# Editing a minibinder against a Serratia response regulator

A helical glutamine stood out on the target, a response regulator transcription factor from Serratia: the starting binder both hydrogen-bonded to it and packed around it. Nearby lay arginines, leucines and tryptophans. All structures here were predicted, and every effect on binding was a computational judgement of the modelled interface, with nothing measured.

Target sequence, possibly one domain of the protein: MLLPNHTATNTRDQEPTRPPLLPPQLSARLTPTERIIMQALLSGQELTAIAWKLHRDIRTISSHKQRAMARLALTSNAMLYALGALLGPPLPAEIAARRQLLAPRERLVLNALLNGHCVTDIAHQQRRSVKTVSYQKRQLMQKLGLKSEVGLFALEPQQARALMADWSGWSEPAIAG

Starting minibinder, 77 residues: MTQEERDDLILAMAERISRGYAAVLASVRRERIAAGLTPYFDDADLARAEREFPNGLKLFIRSLLAVKEVRDRRAAQ

Predicted starting complex, target first:
Amino acid sequence: MLLPNHTATNTRDQEPTRPPLLPPQLSARLTPTERIIMQALLSGQELTAIAWKLHRDIRTISSHKQRAMARLALTSNAMLYALGALLGPPLPAEIAARRQLLAPRERLVLNALLNGHCVTDIAHQQRRSVKTVSYQKRQLMQKLGLKSEVGLFALEPQQARALMADWSGWSEPAIAG
Amino acid sequence: MTQEERDDLILAMAERISRGYAAVLASVRRERIAAGLTPYFDDADLARAEREFPNGLKLFIRSLLAVKEVRDRRAAQ
Repeated sequence: MLLPNHTATNTRDQEPTRPPLLPPQLSARLTPTERIIMQALLSGQELTAIAWKLHRDIRTISSHKQRAMARLALTSNAMLYALGALLGPPLPAEIAARRQLLAPRERLVLNALLNGHCVTDIAHQQRRSVKTVSYQKRQLMQKLGLKSEVGLFALEPQQARALMADWSGWSEPAIAG
Repeated sequence: MTQEERDDLILAMAERISRGYAAVLASVRRERIAAGLTPYFDDADLARAEREFPNGLKLFIRSLLAVKEVRDRRAAQ
């Protein structure tokens, strides 16, 4: 439950507030259950953790996720993670610096993930098993100290922004001037 | 134009888009409530919102991205 940032009391000036991860214009498109699930996913929580917390079957949570993604026109998990990264706080600099610790193959997997490819796509592109690529993904995330793919996209905000721009089918930013 | 002036224009345009899209969604919500329905939408309501504000979802998301870029730039200064 998030505290509203609209009530005027004299103690509010001293409290840091986090911006909401799901703006009202997006949450209005979703049912209450879809909002809860989408907000958790955008903050980097996993489906299994969400299902456990809500005492619901994971297939039910996955169904709500898919419907919420459709209502937000998010056509891939990569777009979901990129949106979460862009709505959330920036990554601490020490975590971004850990990128130099990655082995060359781990860097290739990271770059492919940031370009919106899933593990299955990467496995085919690199002519490796899905299990091998999954292991490399776990290793790179462990080295970075990241627990979610939202964190991965936070390493490259400009790439996350580019992926979201491609989602819209429009490459020219009229808003950026 | 300075970077600061350009960024102010981006923020102003993003606010216009945000308010315009919120208004369309609010109009759809008011009609649902007047009809005795729940305040959250079915797929037909969302399609109607897109008809009333063409590309509204896309423009709103792009406005969020532009605002994020401005705020990240200012925080780095």

Binder helix 1 met that glutamine, Gln25, while a loop and helix 2 reached target Pro32 and Arg71. Helix 3 ran past target Leu26, Trp167 and Arg161. Each step edited the template, meaning the best design so far.

## Step 1

With p.Phe41Gln, the design ranked far lower. In the binder's loop, Phe41 had made a backbone hydrogen bond to target Arg71, whereas glutamine only grazed Arg71 and Ala28. A new salt bridge from binder Asp43 to Arg71 did not compensate. A polar side chain may have seated this loop poorly.

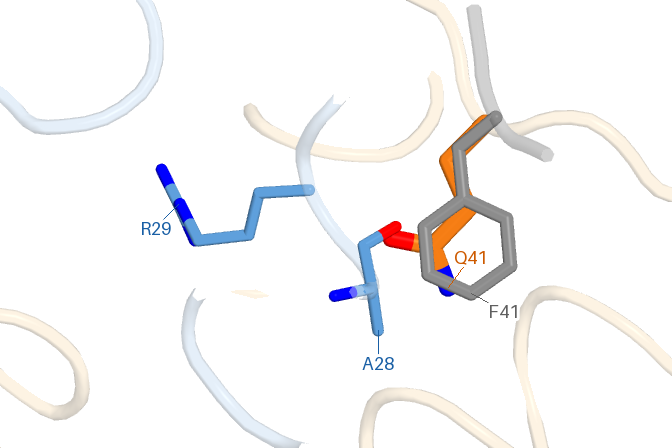
The p.Phe41Gln edit near target Ala28 and Arg29, with the old side chain gray, the new one orange and target residues blue. In every panel, a dashed line is a polar contact in that particular model; the description keeps to bonds found in a majority of the models.

## Step 2

The combination p.Leu25Arg/p.Lys58Arg/p.Arg62Tyr was predicted to bind much more weakly. Binder Leu25 had rested on target Gln25, Lys58 on Trp167 and Ser168, and Arg62 on Trp170, whose backbone it also hydrogen-bonded. The variant could not be placed reliably, and no single edit could be blamed.

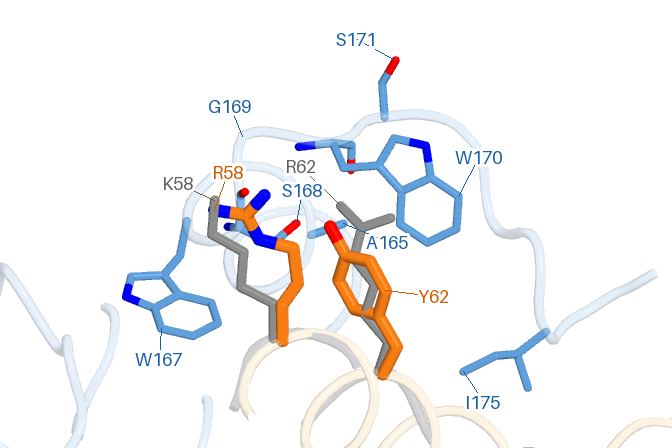
The p.Lys58Arg and p.Arg62Tyr edits near target Trp167, Ser168 and Trp170, with the variant overlaid on the earlier pose.

## Step 3

After p.Asn55Gly, the ranking was essentially unchanged. Neither residue at this binder loop position kept a consistent contact with the target, so the side chain apparently mattered little. The template stayed as it was.

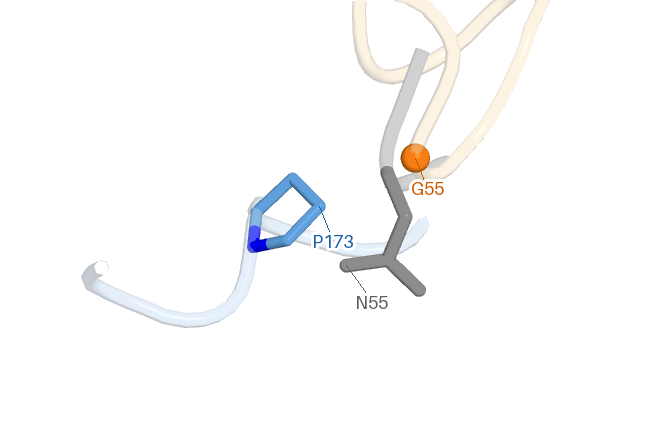
The p.Asn55Gly edit, shown with target Pro173.

## Step 4

The edit p.Ala22Met came out far behind in the prediction. Ala22, in binder helix 1, had sat against target Gln25, and methionine left the docking uncertain. There was probably too little room for a long side chain.

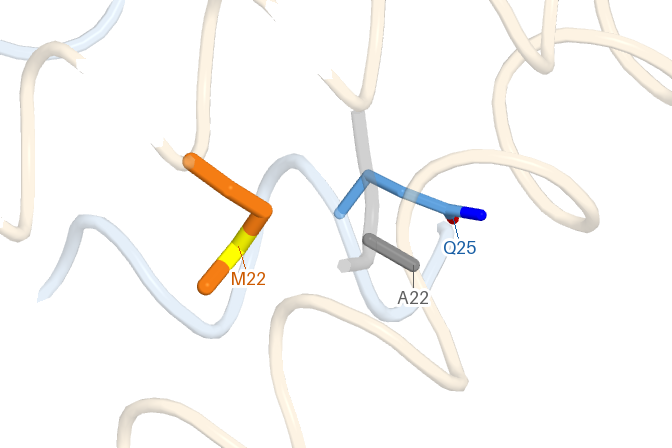
The p.Ala22Met edit beside target Gln25, with the variant superimposed on the earlier pose.

## Step 5

With p.Met13Tyr, the modelled interaction became much weaker. Neither side chain at this helix 1 position steadily touched the target, yet the binder moved: its Ala22 left target Gln25 and its Ile61 reached Trp170. The contacts did not explain so large a loss.

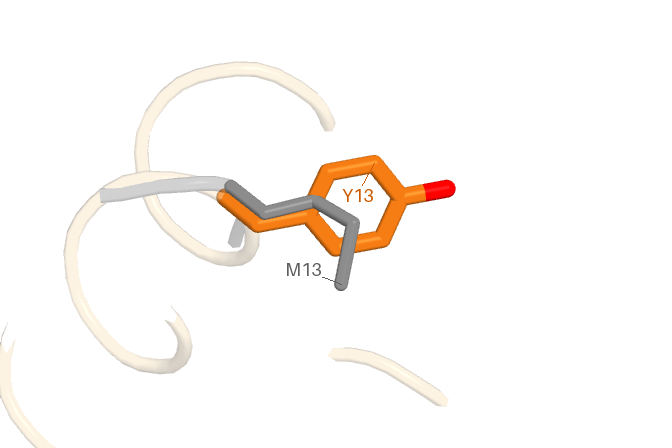
The p.Met13Tyr edit, with the old binder laid onto the new pose and no target residue near enough to draw.

## Step 6

The p.Ile61Glu variant was expected to be a far weaker binder. From helix 3, Ile61 had packed against target Leu26 and Trp167, and glutamate gave no dependable pose. Burying a carboxylate against these hydrophobic residues would likely cost water contacts that they cannot replace.

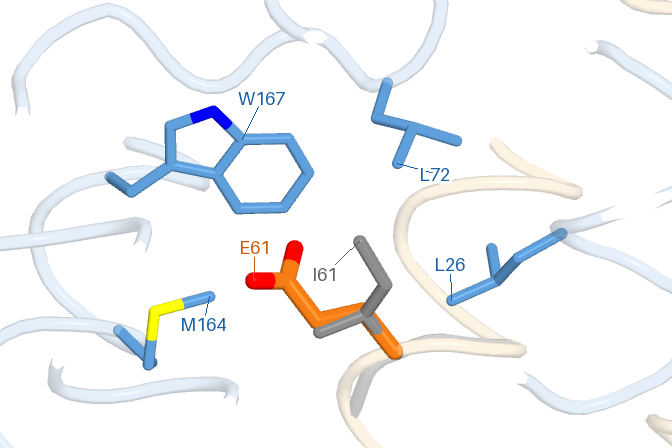
The p.Ile61Glu edit near target Leu26 and Trp167, with the variant overlaid on the earlier pose.

## Step 7

Next, p.Glu69Ile ranked far below the template. Glu69, further along binder helix 3, had lain against target Arg161, and with isoleucine the complex was no longer confidently modelled. Removing a negative charge beside the arginine was a plausible cause.

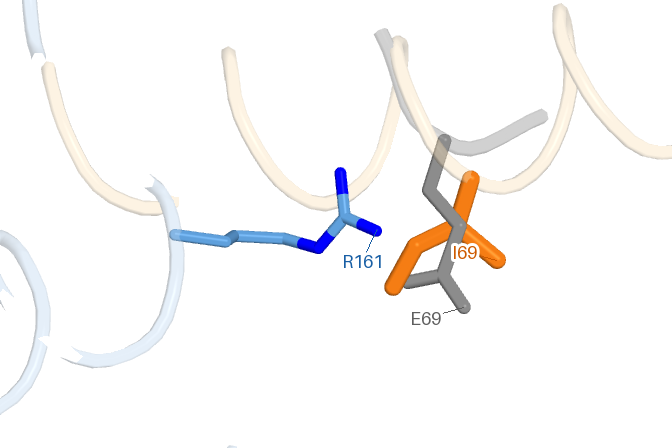
The p.Glu69Ile edit beside target Arg161, with the variant superimposed on the earlier pose.

## Step 8

The edit p.Arg62Met was predicted to bind more tightly and entered the template. Arginine, on binder helix 3, had packed on target Trp170 and hydrogen-bonded to its backbone. Methionine gave up that bond but lay across Met164, Ala165, Ser168 and Trp170. The pose shifted, bringing binder Lys68 onto target Leu87 and Glu69 into a salt bridge with Arg161. A flexible, uncharged side chain seemed to suit this largely nonpolar patch.

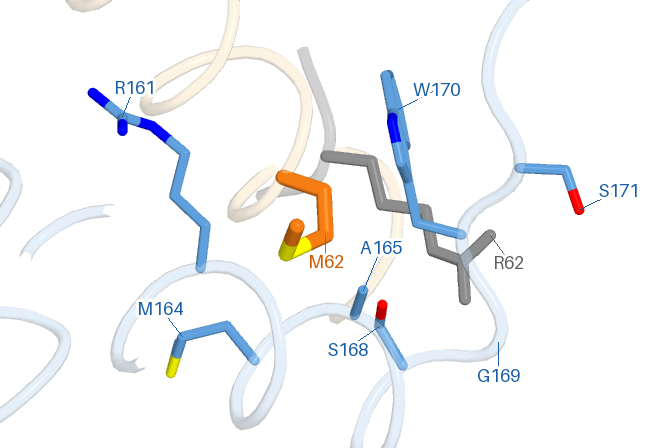
The p.Arg62Met edit among target Met164, Ala165, Ser168 and Trp170.

## Step 9

With p.Leu57Tyr, the design fell far behind in the prediction. Leu57, on helix 3, had packed against target Arg29 and Leu72. Tyrosine kept both, added Leu26 and Trp167, and hydrogen-bonded to the Leu72 backbone. However, binder Leu46 lost target Arg71, Ile61 lost Leu26 and Met62 lost Ala165, although Leu65 gained Arg161. The ring may have won its contacts by displacing its neighbours.

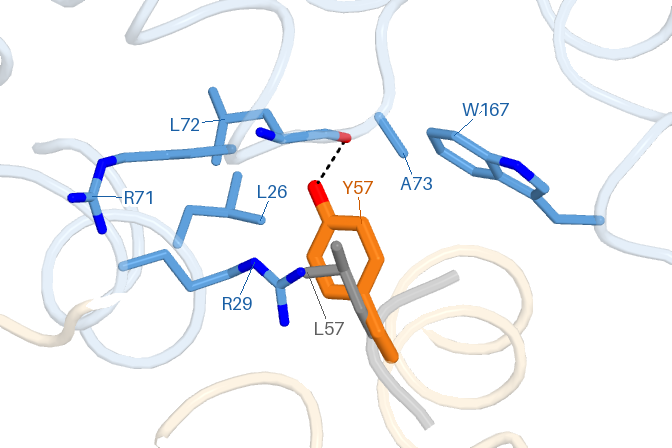
The p.Leu57Tyr edit among target Leu26, Arg29, Leu72 and Trp167.

## Step 10

The p.Leu46Trp variant ranked lower. Leucine, in binder helix 2, had touched target Arg29 and Arg71, but tryptophan kept only Arg29. Binder Ala22 also came off target Gln25, and Phe41 off Ala28, suggesting that the indole was too bulky here.

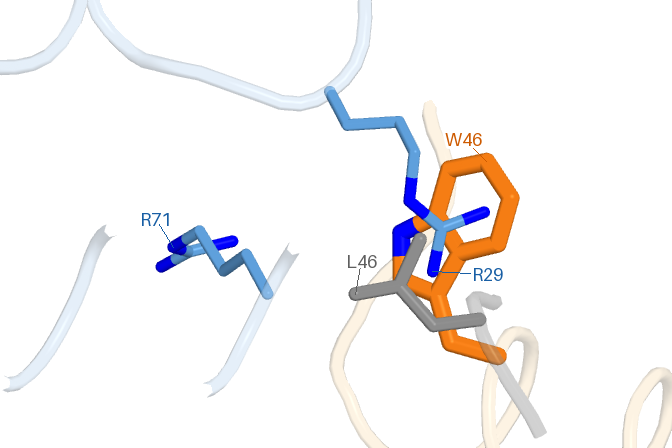
The p.Leu46Trp edit beside target Arg29 and Arg71.

## Step 11

After p.Lys58Glu, predicted binding was much weaker. The helix 3 lysine had lain on target Trp167 and Ser168 and hydrogen-bonded to the Trp167 backbone. Glutamate, which produced no reliable pose, is shorter and cannot donate that bond, which may explain the loss.

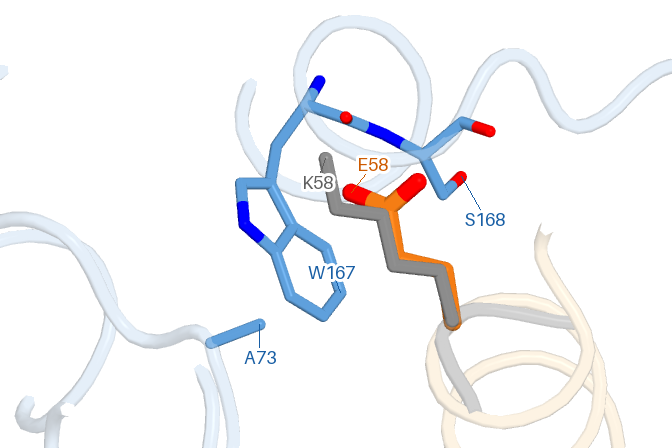
The p.Lys58Glu edit near target Trp167 and Ser168, with the variant overlaid on the earlier pose.

## Step 12

The edit p.Lys68Ser ranked much lower. Late in binder helix 3, Lys68 had hydrogen-bonded to the backbones of target Leu86 and Gly88 while packing on Leu87. With serine, placement became uncertain. In this template, the short side chain presumably lost those anchors without finding a substitute.

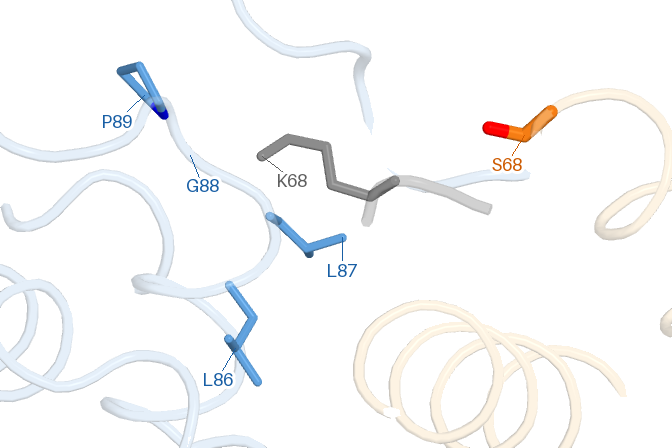
The p.Lys68Ser edit near target Leu86, Leu87 and Gly88, with the variant superimposed on the earlier pose.

## Step 13

The set p.Ile10Val/p.Tyr40Asp/p.Lys58Glu was expected to be a much weaker binder. Binder Ile10 had only brushed target Pro173, Tyr40 had covered Pro32, and Lys58 had held Trp167. No trustworthy pose emerged. Since p.Lys58Glu alone had done the same, the other edits could not be judged.

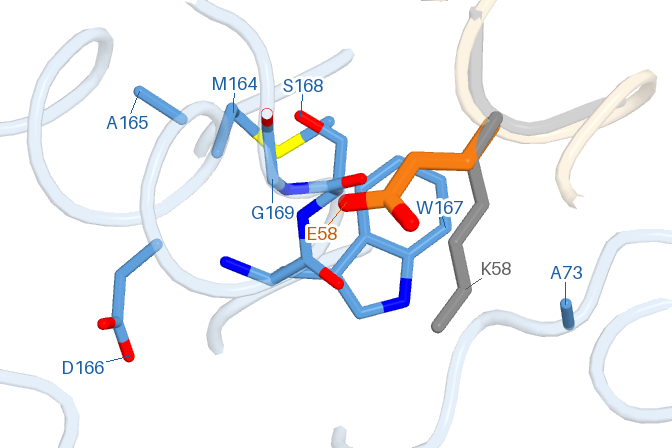
The p.Lys58Glu edit from this set near target Trp167 and Ser168, with the variant overlaid on the earlier pose.

## Step 14

Together, p.Asp43Ala/p.Lys68Ser/p.Asp72Glu came out ahead in the prediction, and all were carried forward. Binder position 43, in helix 2, had no stable contact before or after. Ser68 gave up lysine's hold on target Leu86, Leu87 and Gly88, instead packing on and hydrogen-bonding to Arg161. Asp72 had scarcely reached target Pro90, whereas Glu72 formed a salt bridge with Arg161.

In the shifted pose, binder Leu25 gained target Ala28, Phe60 gained Leu87, and Leu57 traded Leu72 for Trp167, while Ala22 left Gln25 and Leu46 left Arg71. Serine had ranked much lower alone, so its value evidently depended on its companions. Converging on Arg161 may have helped, but no edit could be credited individually.

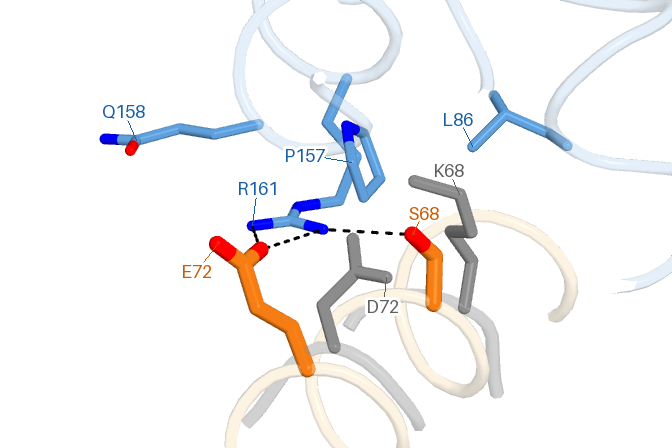
The p.Lys68Ser and p.Asp72Glu edits near target Leu86, Pro157 and Arg161, with the old binder laid onto the new pose.

## Step 15

With p.Ala22His, the modelled interaction weakened. Binder Ala22 by now only skimmed target Pro24 and Gln25. Histidine packed on Pro24, but binder Phe60 lost target Leu87. As with methionine, extra bulk here seemed to disturb the fit.

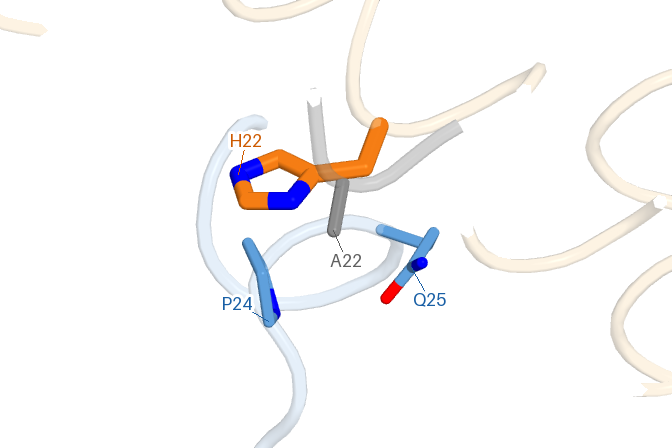
The p.Ala22His edit beside target Pro24 and Gln25.

## Step 16

The p.Phe41Leu variant ranked higher and became the template. Phe41 had been resting on target Ala28, whereas leucine restored the loop's backbone hydrogen bond to Arg71. As the pose shifted, binder Ala22 regained target Gln25, Leu57 returned from Trp167 to Leu72, and Leu65 reached Ala165. Meanwhile Phe60 left Leu87 and Met62 left Trp170. Unlike glutamine, leucine kept the position hydrophobic, and being smaller than phenylalanine may have let the loop settle.

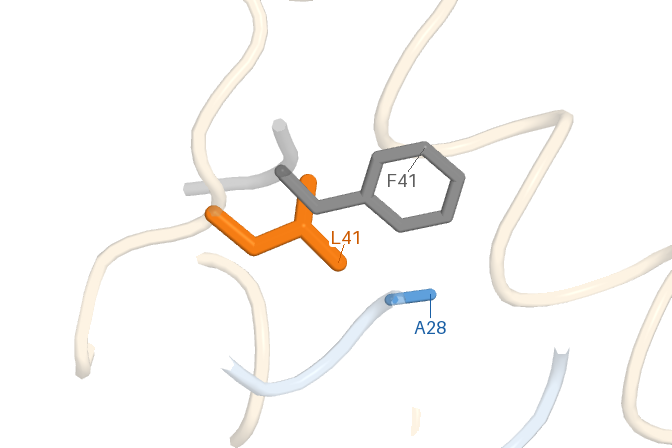
The p.Phe41Leu edit beside target Ala28.

## Step 17

The combination p.Leu41Ile/p.Ala43Ser/p.Leu57Met was predicted to bind more weakly. Binder Ile41 packed on target Ala28 without the backbone bond to Arg71. Ser43 only grazed Ile175, where alanine had packed, and Met57 kept Trp170 but lost Arg29 and Leu72. Elsewhere, binder Tyr40 moved from target Pro32 to Leu30, Leu64 gained Leu87, and Ser68 packed on Arg161. Any of the edits could have caused the decline.

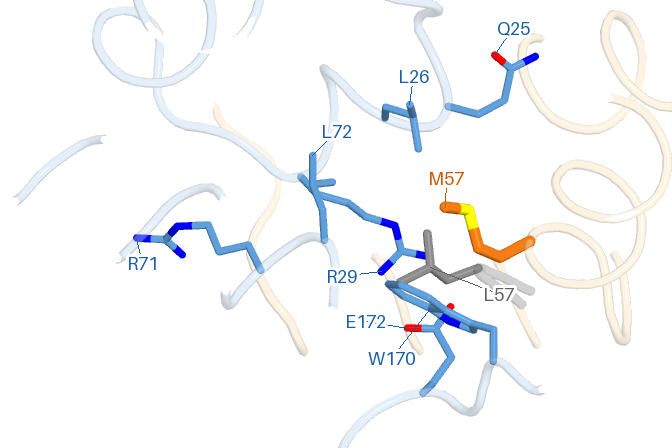
The p.Leu57Met edit near target Arg29, Leu72 and Trp170.

## The final design

The step 16 design was the best overall, carrying p.Phe41Leu/p.Asp43Ala/p.Arg62Met/p.Lys68Ser/p.Asp72Glu. It ranked far above the start, with a confidently predicted interface.

Final sequence: MTQEERDDLILAMAERISRGYAAVLASVRRERIAAGLTPYLDAADLARAEREFPNGLKLFIMSLLAVSEVRERRAAQ

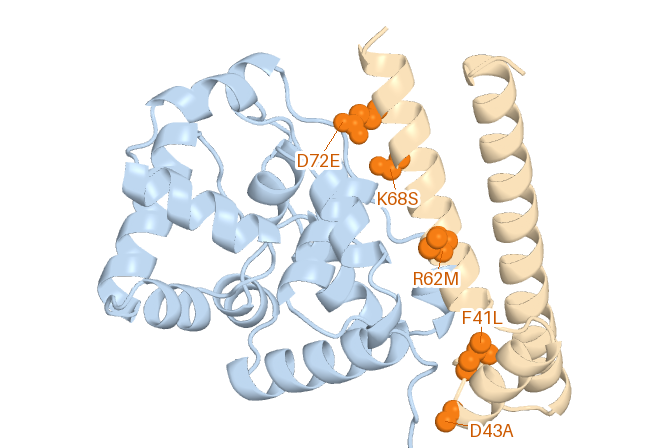
The final complex, with the target pale blue, the binder pale orange and side chains differing from the start as orange spheres.

## What the target wants

The predictions favored a hydrophobic centre: binder Leu57 against target Arg29, Leu72 and Trp170, with Phe60 and Ile61 on Leu26. Lys58 supplied a long side chain over target Trp167. Around target Gln25, binder Ser18 hydrogen-bonded, Tyr21 and Leu25 packed, and position 22 did best as a small alanine. Leucine was preferred at binder 41, with its backbone bonded to target Arg71, and at 46, against Arg29. Methionine outranked arginine at 62, although its packing did not persist in the final pose.

Target Arg161 favored polar and acidic partners: binder Glu69, plus Ser68 and Glu72, which were introduced together with Ala43.

The predictions argued against acids at binder 58 or 61, extra bulk at 22, aromatic rings at 13, 46 or 57, glutamine at 41, isoleucine at 69, and shortening Lys68 on its own.